# Fitting a nanobody to a helical surface

Helices that mix greasy side chains with charged ones pose a chemical problem: a binder must cover the nonpolar patches without stranding polar groups away from water. The target here, a DUF1987 domain-containing protein from a Bacteroidota bacterium, presents such a surface. All structures and binding effects described are computed predictions, not measurements.

Target sequence: MEKAIYFDATEDTPKVVLDKEKMKFEISGRSLPEDAEKFYETALNWMRNYANEPSSFTDFNINLEYFNSGSVKQVLKILITLEKVVKNGGKVSITWFYNQDDELMEIKGQEIKSILKIPFHLKIIE

Starting nanobody: QVQLVESGGGVVQTGDSLMLSCTVSGHTRGVRSFGWFRQTPRKQREFVAAILRIIELPIYGNSVKGRFTVSRDNAKNMVYLRMNSLKPEDTAVYFCAVAGPGGKGVYKSEEYDYWGQGTQVTVSS

Numbering runs sequentially along each chain, not by an antibody scheme. Mutations are always in the binder, and each variant is built on the running best, initially the starting design.

## 1. I54R and V106W

Problem: In CDR2, Ile54 rests on target Ile107, Lys108 and Glu111. In CDR3, Val106 touches target Ile115 and pairs backbones with Ser114. Would these mutations be expected to raise or lower binding?

Solution: Lower it greatly, most likely. No reliable complex emerges. Either larger side chain could crowd the interface.

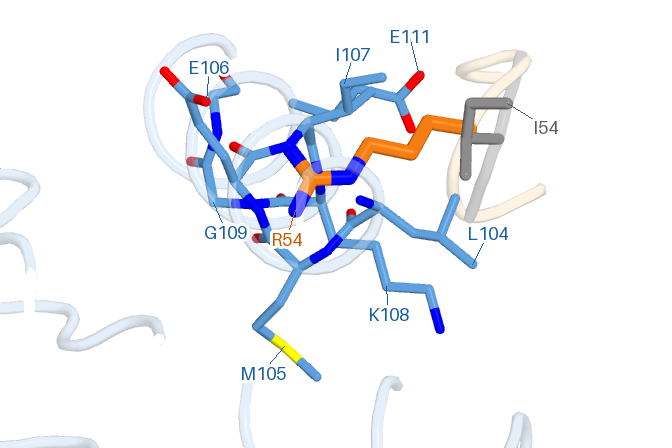
I54R overlaid on the earlier pose near target Ile107, Lys108 and Glu111, with the old side chain gray, the new orange and the target blue. These views use one predicted model apiece and draw its polar contacts as dashes; the text goes by what most predictions agree on, which may be fewer bonds.

## 2. I55D and G105A

Problem: Ile55 lies against target Val72, Lys108 and Ile112, its backbone hydrogen-bonded to Glu111. Gly105 grazes target Ser114. Does this variant bind more or less avidly?

Solution: Far less avidly, the prediction suggests, and its placement is uncertain. A carboxylate probably suits these greasy neighbours poorly, though G105A may contribute.

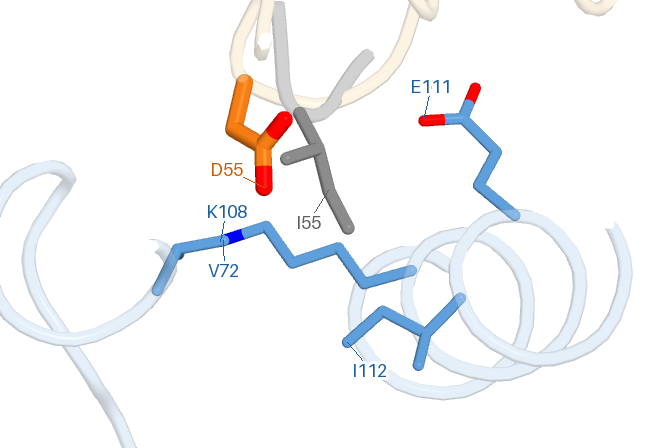
I55D overlaid on the earlier pose near target Val72, Lys108, Glu111 and Ile112.

## 3. Y107R

Problem: Tyr107 in CDR3 leans on target Ile115 and hydrogen-bonds to its backbone. Is arginine likely to harm binding?

Solution: Yes, harm is predicted. Arg107 finds no lasting contact, perhaps because a flexible chain cannot replace a rigid ring that positions a hydroxyl.

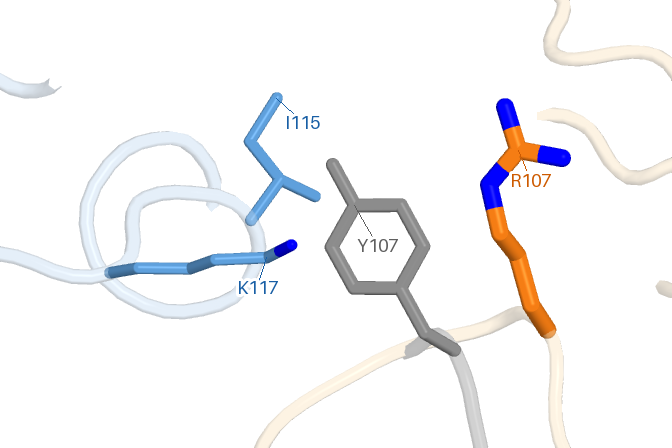
Y107R with target Ile115 and Lys117.

## 4. I55F and Y107F

Problem: Ile55 touches target Val72, Lys108 and Ile112, while Tyr107 holds target Ile115. Do two phenylalanines make the association less stable?

Solution: Yes, much less stable in the model, which yields no trustworthy pose. Extra bulk at 55, the missing hydroxyl at 107, or both could be responsible.

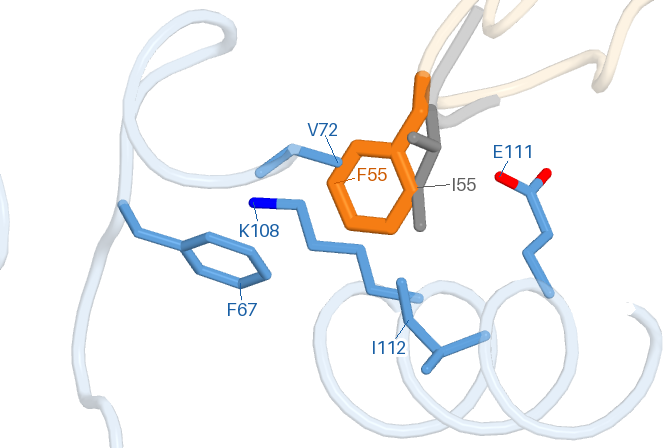
I55F with target Phe67, Val72, Lys108, Glu111 and Ile112.

## 5. I54T

Problem: Ile54 contacts target Ile107, Lys108 and Glu111. Should threonine raise or lower binding?

Solution: Neither; predicted binding is about unchanged, so the starting design stays. Thr54 keeps the backbone hydrogen bond to target Glu111 and trades packing there for another hydrogen bond, while binder Val106 leaves target Ile115. Gains and losses plausibly cancel.

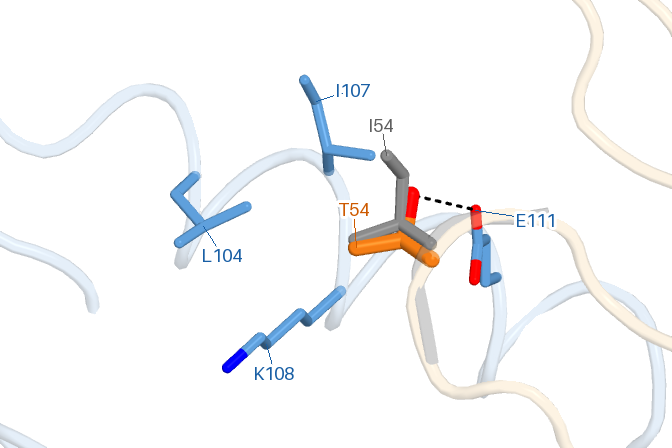
I54T with target Leu104, Ile107, Lys108 and Glu111.

## 6. Y107M

Problem: Tyr107 both packs against and hydrogen-bonds to target Ile115. With methionine, is binding more or less avid?

Solution: Less avid, according to the model. Met107 makes no consistent contact, suggesting that greasiness alone is insufficient here.

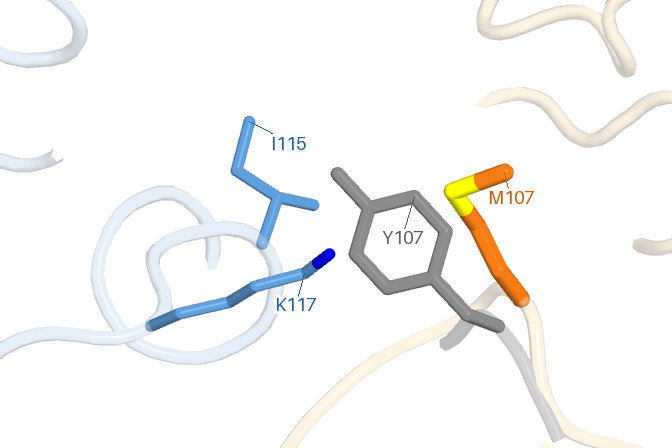
Y107M with target Ile115 and Lys117.

## 7. L57I

Problem: Leu57 in CDR2 touches only target Leu76. Is its isomer likely to harm binding?

Solution: No, a benefit is predicted, and this becomes the running best. Ile57 reaches target Val72 and Lys73 as well as Leu76, while binder Ile55 shifts its packing from target Ile112 to Glu111. Branching nearer the backbone seems to fit this helix better.

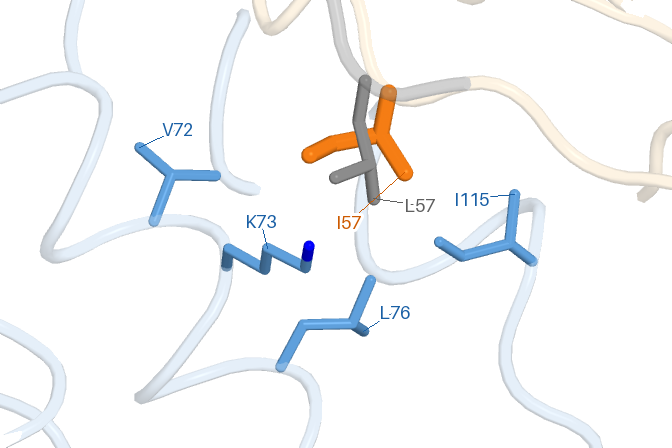
L57I with target Val72, Lys73, Leu76 and Ile115.

## 8. L52K and R53Y

Problem: In CDR2, Leu52 covers target Glu111 and Ile115, and Arg53 just brushes Glu111. Do these mutations destabilize the association?

Solution: Yes, computed stability falls. Lys52 adds a hydrogen bond to target Ser114, and Tyr53's backbone bonds to Glu111, but binder Tyr107 stops packing against Ile115. The new bonds may not repay that loss and the cost of sheltering a charge.

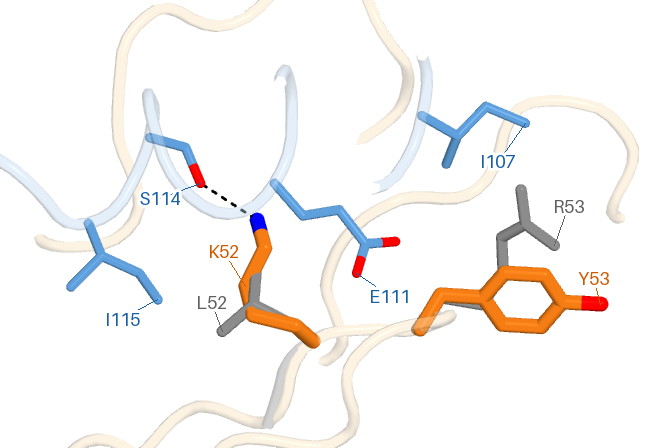
L52K and R53Y with target Ile107, Glu111, Ser114 and Ile115.

## 9. I55W and G105A

Problem: Ile55 now contacts target Val72, Lys108 and Glu111, and Gly105 skims Ser114. Would this pair be expected to raise or lower binding?

Solution: Lower it sharply, most likely. Trp55 reaches target Phe67, Val72 and Ile112, but binder Ile57 loses target Lys73 and Tyr107 releases Ile115. The indole may displace the binder, although G105A is not tested alone.

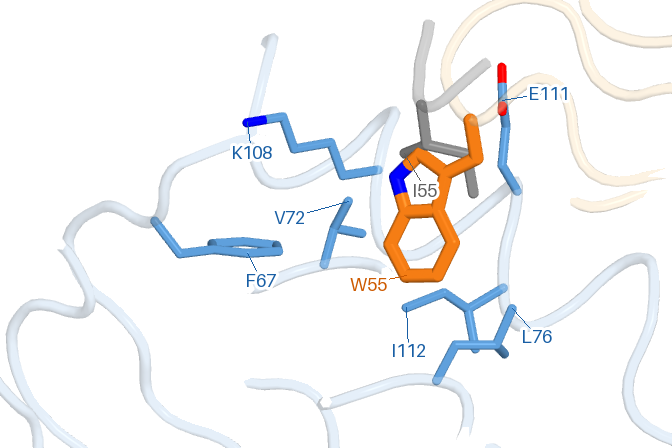
I55W with target Phe67, Val72, Leu76 and Ile112.

## 10. R53V and I54V

Problem: Arg53 scarcely meets target Glu111, while Ile54 sits on Ile107, Lys108 and Glu111. Do two valines give more or less avid binding?

Solution: More avid, by prediction, and both join L57I in the running best. The contacts are essentially unchanged, so they neither explain the gain nor show which mutation supplies it.

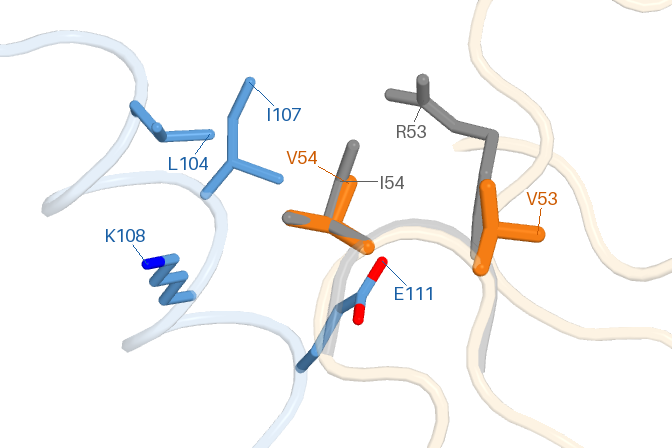
R53V and I54V with target Leu104, Ile107, Lys108 and Glu111.

## 11. G102L and E111G

Problem: Neither Gly102 nor the binder's own Glu111, both in CDR3, reliably touches the target. Is this pair likely to harm binding?

Solution: No, it is predicted to help, and both mutations are carried forward. Leu102 settles against target Glu111 and Ser114, and Arg32 in CDR1 meets target Ile107. The added packing is a plausible cause, but Gly111, though still out of contact, could reshape the loop.

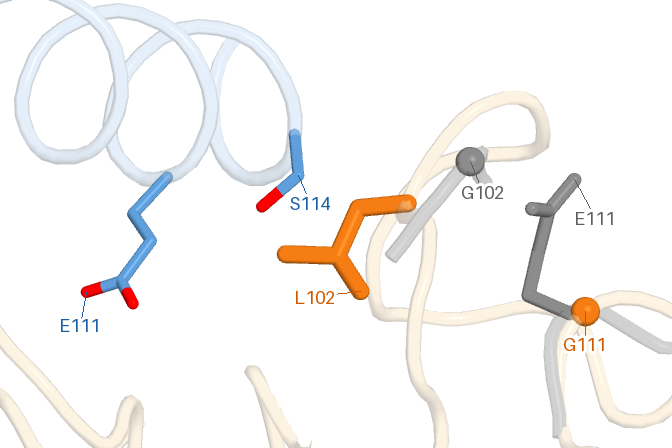
G102L and E111G with target Glu111 and Ser114, the old binder overlaid on the new pose.

## 12. I59L and L102I

Problem: Ile59 in CDR2 touches target Ile115, and Leu102 touches target Glu111 and Ser114. Does swapping these isomers make the association less stable?

Solution: Yes, modelled stability drops. Leu59 retains its contact, but Ile102 loses its hold. Leucine's more distant branch may be needed to reach the helix, though I59L could also matter.

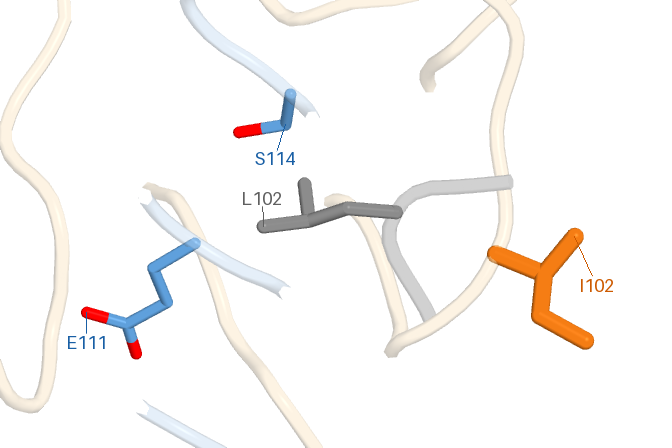
L102I with target Glu111 and Ser114.

## 13. V54L and G105Q

Problem: Val54 contacts target Ile107, Lys108 and Glu111, while Gly105 grazes Ser114. Should these mutations raise or lower binding?

Solution: Lower it, the prediction indicates. Leu54 shifts its packing from target Glu111 to Leu104, and Gln105 presses on Ser114. Binder Leu102 loses both contacts and Tyr107 its hydrogen bond, so either enlargement may unseat CDR3.

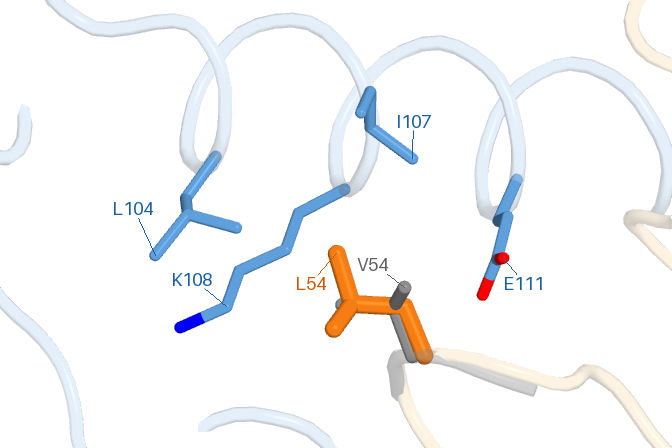
V54L with target Leu104, Ile107, Lys108 and Glu111.

## 14. L52K

Problem: Leu52 rests on target Glu111 and Ile115. With this mutation alone, is binding more or less avid?

Solution: Less avid, the model suggests. Lys52 keeps those contacts and again hydrogen-bonds to target Ser114, but binder Leu102 comes away from the helix. In both variants containing it, lysine appears to disturb neighbouring packing.

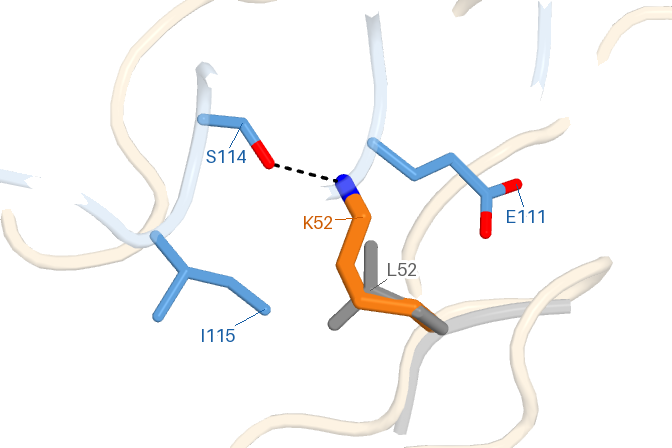
L52K with target Glu111, Ser114 and Ile115.

## 15. Y107I

Problem: Tyr107 now lies against target Ile115 and Lys117, still bonded to the Ile115 backbone. Is isoleucine likely to harm binding?

Solution: Yes, severe harm is predicted. Binder Ile107 only brushes target Lys117, and Val106 stops packing against Ser114. As with arginine and methionine, losing the ring and hydroxyl probably removes an anchor.

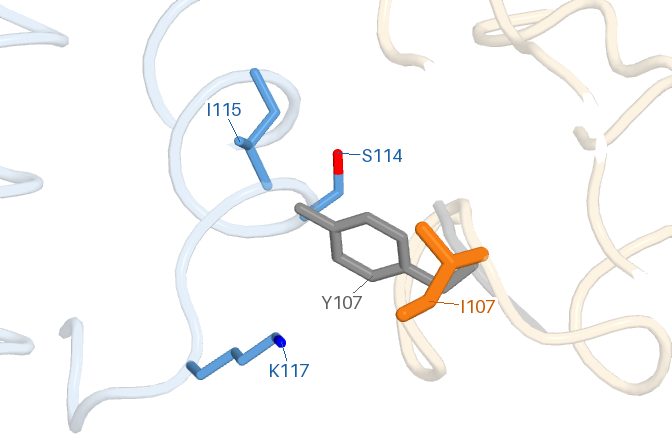
Y107I with target Ser114, Ile115 and Lys117.

## The overall best

Variant 11, carrying R53V, I54V, L57I, G102L and E111G, is predicted to bind far better than the starting design, with a confidently modelled interface.

Final sequence: QVQLVESGGGVVQTGDSLMLSCTVSGHTRGVRSFGWFRQTPRKQREFVAAILVVIEIPIYGNSVKGRFTVSRDNAKNMVYLRMNSLKPEDTAVYFCAVAGPLGKGVYKSEGYDYWGQGTQVTVSS

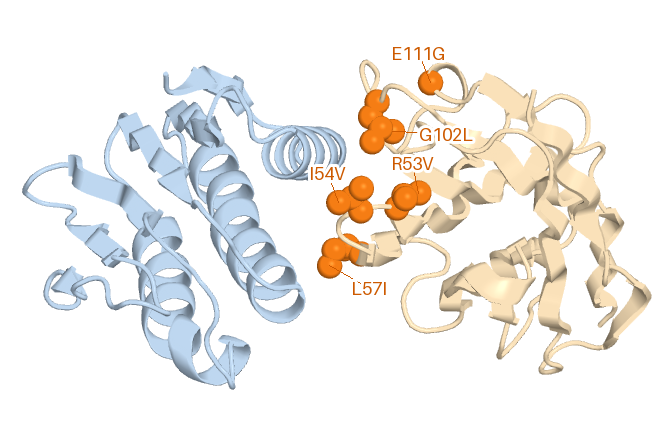
The final complex, with the target pale blue, the binder pale orange and the changed side chains as orange spheres.

## What this target wants

The predictions favor compact, nonpolar side chains in CDR2. Binder Leu52 and Ile59 cover target Ile115, and Ile57 spans target Val72, Lys73 and Leu76. Binder Val54 and Ile55 flank target Lys108 while their backbones hydrogen-bond to Glu111. Position 54 appears to suit small beta-branched residues, including polar threonine.

In CDR3, they favor Tyr107 anchored on target Ile115, Val106 pairing backbones with target Ser114, and leucine at 102 against target Glu111 and Ser114.

They disfavor lysine at binder position 52 and replacing Tyr107. Charged or aromatic residues at 55, and larger ones at 54, 105 and 106, also look risky, though these appear only in paired mutations. An extra hydrogen bond does not appear to be worth disrupting the surrounding packing.